# Nanobody mutations against a sulfotransferase domain-containing protein

The target is a sulfotransferase domain-containing protein from Reichenbachiella sp. 5M10: MKKTRKHKKKTFVIGLNKTGTTTIEHALNEFGFVLGDQVIAQRLTDQLLKSKTILRLYCLTGEAFQDVPFSLPDFYKTLDSLYPDSKFILSIRDNPDQWFKSLVSFHSKLWGNGHTPSYHQLKELNWIRRGYALRILQKSYGEKLYDSTTYKEVYERHIEEVTNHFKNAPEKLLIINVSERDSYKQLCDFLGEVPLRETFKWKNKTSNTTAWQKHR

The starting nanobody, numbered sequentially along its chain, is: QVQLVESGGGLVQAGGSLRLSCAASGADLISYLVTWFRQAPGKEREFVAAVYMFNGRTTYLPSVKGRFTISRDNAKNTVYLQMSSLKPEDTAVYYCGGKRIVSGADESAYSYWGQGTQVTVSS

Folding the sequences together gives this model.
């Protein structure tokens, strides 16, 4: 079997942070995709955004990519232009409120000592580099940190713009909510992979699906 | 503003077939879930079938699965419900509703509704 042909095809996970990208990453790893080094990608964020040459060199090191910069709004356009034969996975949550609450909860634990992180905490935070988290939040969502209206507008706009971008090539895009019952099967079908189980391995659940929005 | 218009209802004998249409105007529904509901007199509105306009993925009420087929035509901005093997209990007003895929799961998330089309199945 010619595995080298699969190495020429890229898979980009382009959902915003806290949309289940880790669940998707674990599944890609189980299918044997060579994952891009996320720490290196984050350290090179500015160079990857600015230089198509550096982006191509980085992407030679893997088959599947997620997190920053691949999760930033608008970057999927550059990726699609450079890698027109690639597949794109747009992960989503149940609704913008759920997504926003998940984002704030996660960042509060990581960076805010149990509270919504302040500008000062983010500016002084030395993760990846000093002020990197602040810079990425402002690049993604604007200067009003953790503003519910602004963040949810960016989330909604990203989903609608990605959907519109791929509307004439629907086979290139999977829109997936990992908490839906059939989502693992959707991912396997999209990637052409044989399912290893019925659902995502680390997903237990029973979840917050409404009575008439069931996975099956 | 999106407007949804249902058509194709009518009177049909049990065992017969009908094809309902839900035509959208005013905006492209590519990022929407479009759903058929039905409501019989004196009963609550009931989910029948849904289709994601982007990729054609479908879901069905179990009692209609195998008899009804939902489909879409993005070029015409239209959703169809092909109903076969119709039974008297399928008699209802059929409505289509449109929901942005970002908006959440419940009925209150549907932003657009048609006025409905009557389906009557005689025994």
């Amino acid at each position: 079997m010619k595995k080298t042909r699969k190495h020429k095809k890229k898979t980009f996970v382009i959902g915003l942070n806290k949309t289940g990208t880790t669940t998707i990453e674990h599944a890609l790893n189980e299918f044997g995709f060579v994952l891009g080094d996320q720490v290196i990608a984050q350290r090179l964020t500015d160079q990857l955004l600015k230089s198509k040459t550096i982006l191509r060199l980085y992407c030679l090191t893997g088959e599947a990519f997620q997190d920053v910069p691949f999760s930033l709004p608008d970057f999927y356009k550059t990726l699609d232009s450079l890698y027109p034969d690639s597949k794109f996975i747009l992960s989503i949550r149940d609704n913008p409120d759920q997504w926003f609450k998940s984002l704030v909860s996660f960042h509060s634990k990581l960076w805010g000592n149990g509270h919504t992180p302040s500008y000062h905490q983010l500016k002084e935070l030395n993760w990846i580099r000093r002020g990197y988290a602040l810079r990425i939040l402002q690049k993604s969502y604007g200067e009003k940190l953790y503003d519910s209206t602004t963040y949810k507008e960016v989330y909604e706009r990203h989903i609608e713009e990605v959907t519109n971008h791929f509307k004439n090539a629907p086979e290139k895009l999977l829109i997936i909510n990992v908490s839906e019952r059939d989502s693992y099967k959707q991912l396997c079908d999209f990637l052409g992979e044989v399912p290893l189980r019925e659902t995502f391995k680390w997903k237990n659940k029973t979840s917050n699906t409404t009575a008439w929005q069931k996975h099956r | 503003q999106v407007q949804l218009v249902e058509s194709g209802g009518g009177l049909v004998q049990a065992g017969g077939s009908l094809r309902l249409s839900c035509a959208a105007s005013g905006a492209d529904l590519i990022s929407y879930l479009v759903t058929w509901f039905r409501q019989a007199p004196g009963k609550e509105r009931e989910f029948v079938a849904a289709v994601y306009m982007f990729n054609g993925r479908t879901t069905y009420l179990p009692s209609v699965k195998g008899r009804f087929t939902i489909s879409r035509d993005n070029a015409k901005n239209t959703v169809y419900l092909q109903m076969s093997s119709l039974k008297p209990e399928d008699t209802a007003v059929y409505y289509c509703g449109g929901k942005r895929i970002v908006s959440g799961a419940d009925e209150s998330a549907y932003s657009y509704w048609g006025q409905g089309t009557q389906v009557t199945v005689s025994s």

All structures and outcomes here come from computed predictions of the interface, not from measurements.

## L33I+R57T+V102K+S103N

Binder R57 forms salt bridges with target E180 and D182, and binder V102 rests against target E156 and I159. The other two positions make little contact. True or false: this variant is predicted to bind less tightly than the starting design.

True, far less tightly. No reliable pose emerges, so the blame cannot be divided among the mutations.

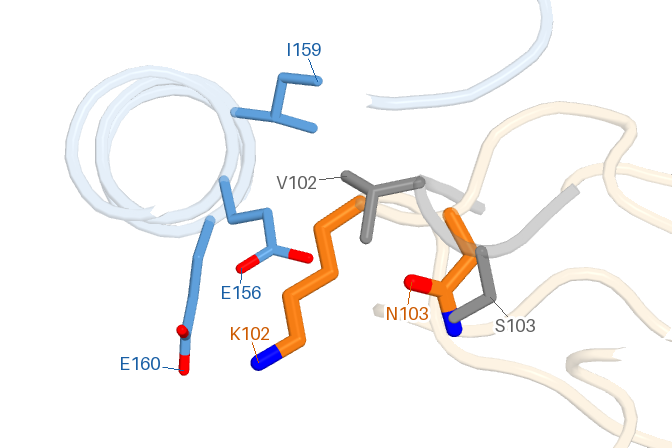
V102K+S103N near target E156, I159 and E160, with old side chains gray, new ones orange and target residues blue. Each close-up shows one of several predicted models, with close polar atoms joined by dashes; the discussion ignores those that don't recur across predictions.

## E107A

Binder E107, in CDR3, lies against target W212. Would you expect E107A to loosen the binder's hold?

No, the predicted hold tightens, and this becomes the running best. A107 has no lasting partner, and binder I101 loses target I159, so the contacts do not explain the gain.

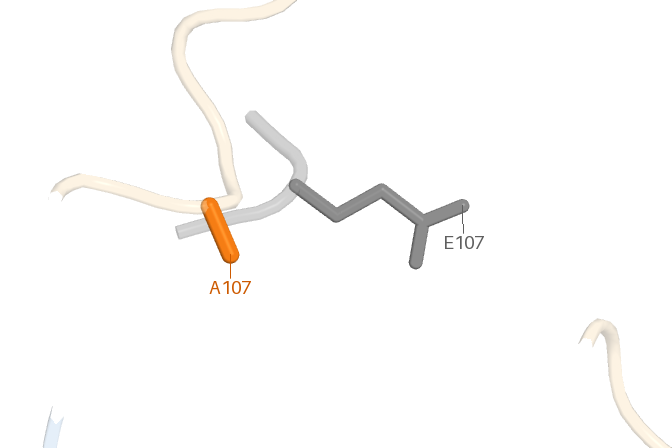
E107A, with the old binder laid onto the new pose.

## F54V+R57G+R100Y+S103Y

Binder F54, in CDR2, covers a largely hydrophobic target patch including F166, L173 and I175, while binder R100 pairs with target E156 and E160. Does this variant raise binding?

It doesn't; predicted binding falls sharply, with no dependable pose. Losing both the ring and the charge is a plausible cause.

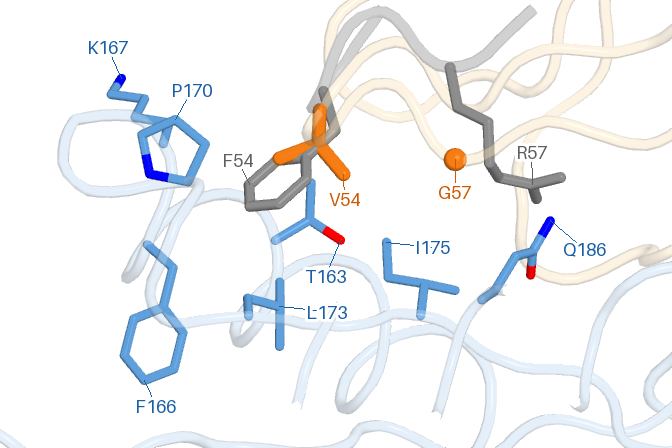
F54V+R57G near target F166, L173, I175 and Q186.

## G104S+A105R

Binder G104 and A105 both form backbone hydrogen bonds with target D94. Does G104S+A105R reduce affinity?

Yes, predicted affinity drops steeply. The binder cannot be placed with confidence, perhaps because that backbone pairing is disturbed.

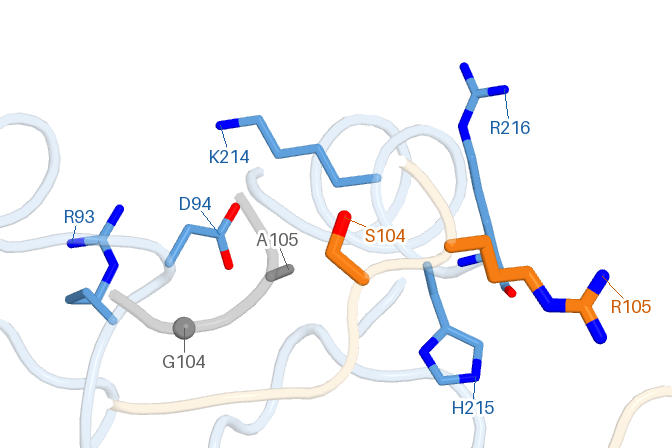
G104S+A105R laid onto the earlier pose, near target R93 and D94.

## T58A+V102A+S103A+A105R

Binder T58 has no steady partner, V102 meets target E156, I159 and E160, S103 grazes target D94 and N95, and A105 bonds to D94's backbone. Is this variant better, worse or tied?

Better, by prediction, and all four mutations carry forward. R105 keeps the backbone bond, adds a salt bridge to target D94 and hydrogen-bonds to the backbone of target S179. Binder A102 still touches E156 and I159. Arginine plausibly suits this acidic loop, though its effect is not isolated.

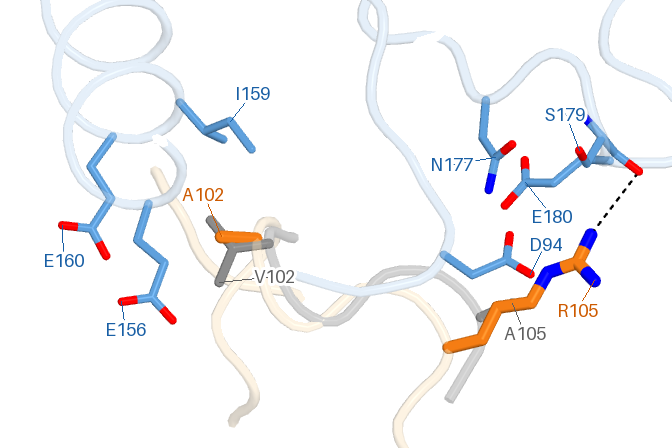
V102A+A105R near target D94, E156, I159 and S179.

## D28F+F54L+R100K+I101L

Binder D28 brushes target K167, F54 covers the hydrophobic patch, R100 pairs with target E160, and I101 touches target I159 and I175. True or false: this variant is predicted to bind less tightly than the running best.

True, by a wide margin, and its pose is uncertain. Three swaps keep their chemical class, so exact shape may matter, although D28F could also be responsible.

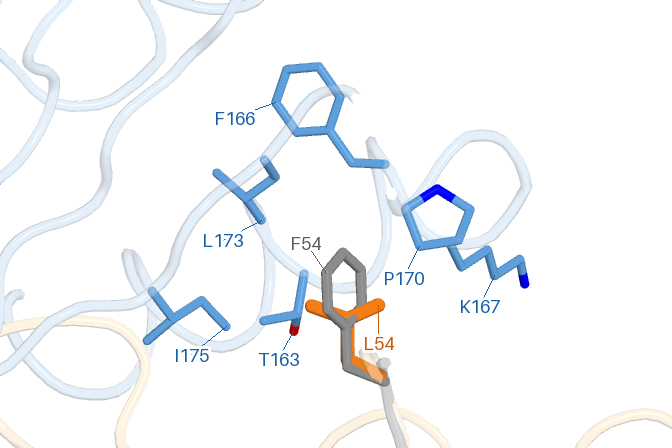
F54L laid onto the earlier pose, near target F166, L173 and I175.

## D28E+R57Y+A102P+G104Y

Binder R57 pairs with target E180, and A102 sits against target E156 and I159. Binder D28 and G104 make only glancing contact. Would you expect these mutations to loosen the hold?

Yes, the modelled hold loosens greatly, leaving no trustworthy pose. Adding proline and removing glycine may distort CDR3.

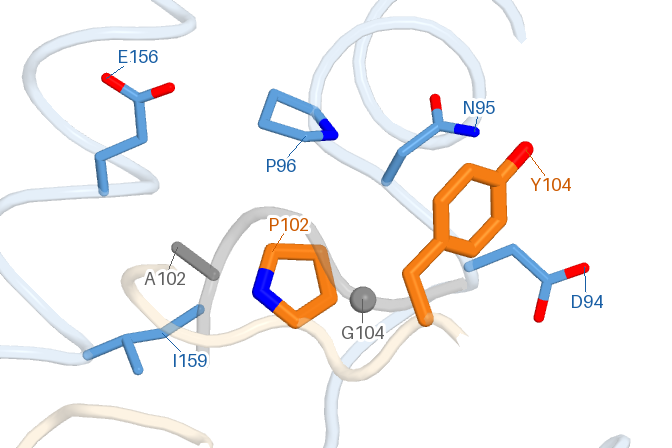
A102P+G104Y laid onto the earlier pose, near target D94, E156 and I159.

## A102K

Binder A102 touches E156 and I159 on a target helix. Say whether A102K raises binding.

It doesn't; predicted binding is far lower, with no clear pose. Despite the nearby glutamate, lysine is probably too long for a site that accepts alanine and valine.

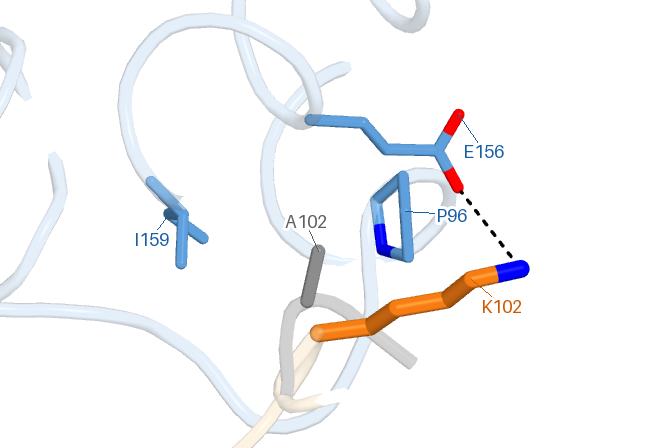
A102K near target P96, E156 and I159.

## D28G+S31G+F54E+D106S

Binder S31 contacts target E160, F54 covers the hydrophobic patch, and binder D28 and D106 skim the surface. Do these mutations reduce affinity?

Yes, computed affinity falls heavily, and the placement is unresolved. A carboxylate on the hydrophobic patch is a likely contributor.

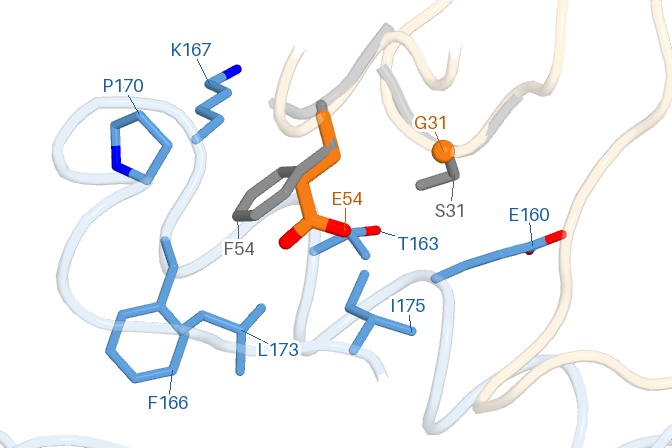
S31G+F54E laid onto the earlier pose, near target E160, F166 and L173.

## S31A+F54I+A103G+R105P

Binder S31 meets target E160, F54 spans the patch, A103 grazes target P96, and R105 grips target D94. Would you tag this variant better, worse or tied?

Worse, and by a large predicted margin. I54 no longer reaches target F166, L173 or I175. P105, lacking both charge and a backbone NH, only brushes D94. Either loss could account for the drop.

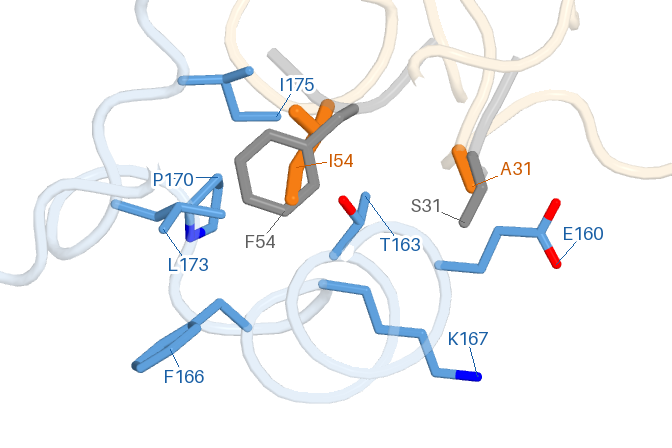
S31A+F54I near target E160, T163, K167 and P170.

## F54V+A102P+A103S+R105S

Binder F54 occupies the patch, A102 meets the target helix, and A103 and R105 face target D94. True or false: this variant is expected to bind less tightly than the running best.

True, much less tightly. Without a credible pose, one can only suspect that weakening several footholds together is costly.

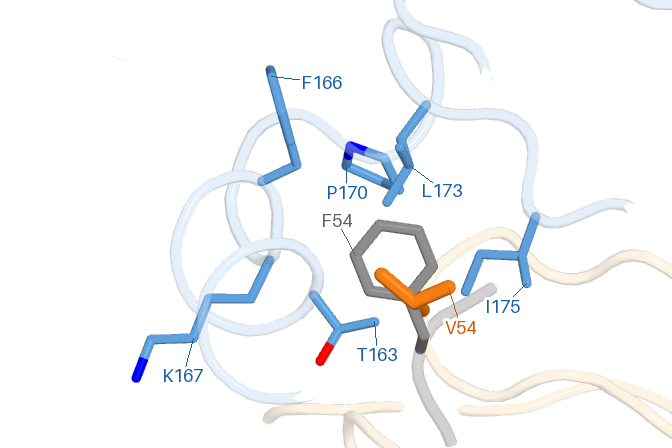
F54V near target F166, L173 and I175.

## F54Y+A103H

Binder F54 touches target T163, F166, K167, P170, L173 and I175, while binder A103 scarcely reaches target D94, N95 and P96. Would you expect F54Y+A103H to loosen the hold?

No, it tightens the predicted hold, giving a new running best. Y54 retains T163, L173 and I175 and hydrogen-bonds to I175's backbone. H103 leans on P96 and hydrogen-bonds to target E156. Both rings combine packing with a polar bond, which may outweigh the contacts lost, including those with target I159. Neither mutation can be credited alone.

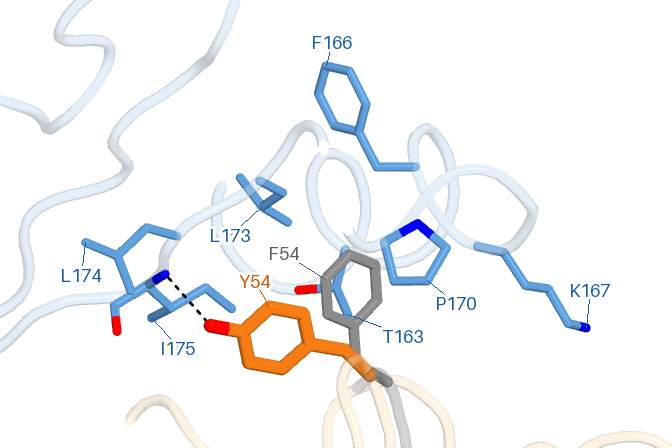
F54Y near target T163, L173 and I175.

## K99R+G104S

Binder K99 has no stable partner, and G104 lightly touches target D94. Say whether K99R+G104S raises binding.

It doesn't; it lowers predicted binding. R99 bonds to D94's backbone, but the pose shifts, parting binder Y54 from target T163 and binder H103 from target P96. New bonds to target E180 apparently fail to compensate.

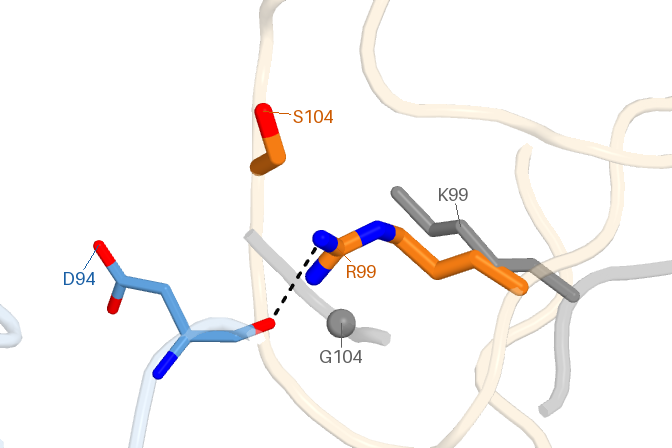
K99R+G104S near target D94.

## S31T+Y54I

Binder S31 contacts target E160 and T163, and Y54 both lies against and bonds to target I175. Does S31T+Y54I reduce affinity?

Yes, it reduces predicted affinity. T31 keeps its partners, whereas I54 touches only target T163 and K167. The lost reach and hydrogen bond at position 54 are the likelier cause.

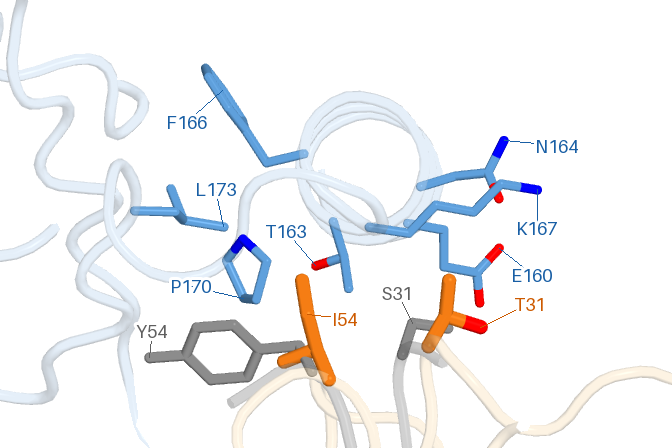
S31T+Y54I near target E160, T163 and K167.

## G104S

Binder G104 just reaches target D94. Is G104S alone better, worse or tied?

Worse, in the prediction. S104 finds no steady partner, binder H103 loses target P96 and E156, and binder R105 loses its backbone bond to D94. Glycine probably permits a loop shape that positions both neighbours, consistent with every variant that replaces it faring worse.

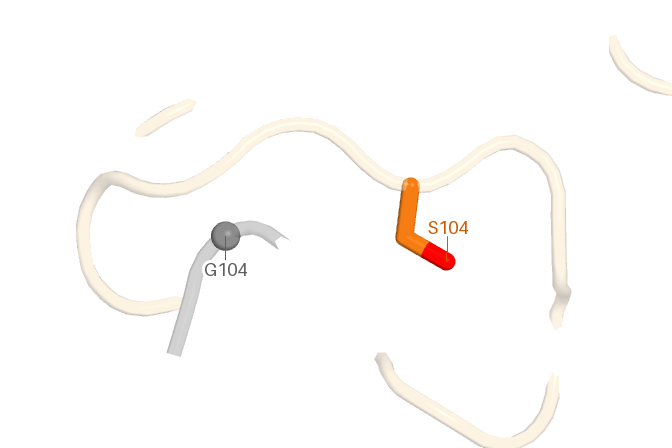
G104S, with the old binder laid onto the new pose.

## I30V

Binder I30, in CDR1, rests on target T163 and K167. True or false: I30V is predicted to bind less tightly than the running best.

False; predicted binding is roughly equal, and the running best keeps I30. V30 retains both partners and adds target N164, suggesting that isoleucine's extra carbon matters little.

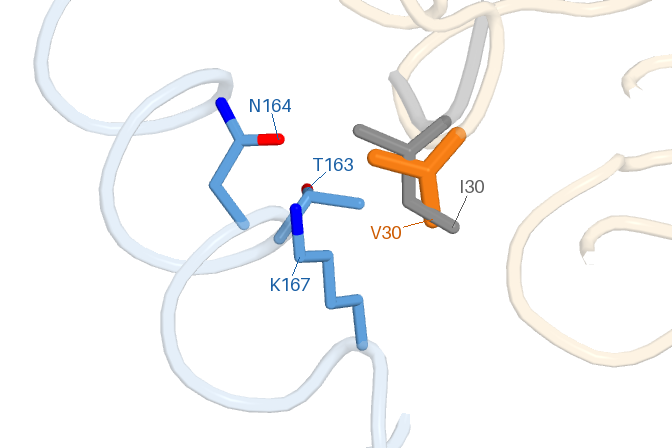
I30V near target T163, N164 and K167.

## What this target wants from a binder

The best design, predicted to bind far better than the start, carries F54Y+T58A+V102A+S103H+A105R+E107A: QVQLVESGGGLVQAGGSLRLSCAASGADLISYLVTWFRQAPGKEREFVAAVYMYNGRATYLPSVKGRFTISRDNAKNTVYLQMSSLKPEDTAVYYCGGKRIAHGRDASAYSYWGQGTQVTVSS

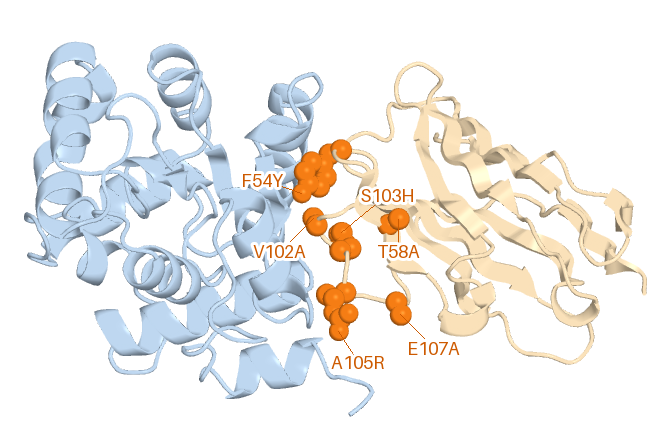
The final complex, with the target pale blue, the binder pale orange and side chains that differ from the start as orange spheres.

The predictions favor an aromatic residue at binder position 54, with tyrosine covering target T163, L173 and I175 and bonding to the backbone. In CDR3, they favor R100 against target E156 and E160, I101 against target I175, a small residue at 102, and H103 between target P96 and E156. Glycine at 104 appears to help seat R105 on target D94, where the final design keeps the backbone bond but not the salt bridge. Binder I30 and S31 add contact around target T163, and binder R57 bonds to target Q186.

The clearest things to avoid are lysine at 102 and serine at 104, each predicted to weaken binding alone. Non-aromatic residues at 54 and prolines at 102 or 105 also look unfavorable, though they appear only alongside other mutations.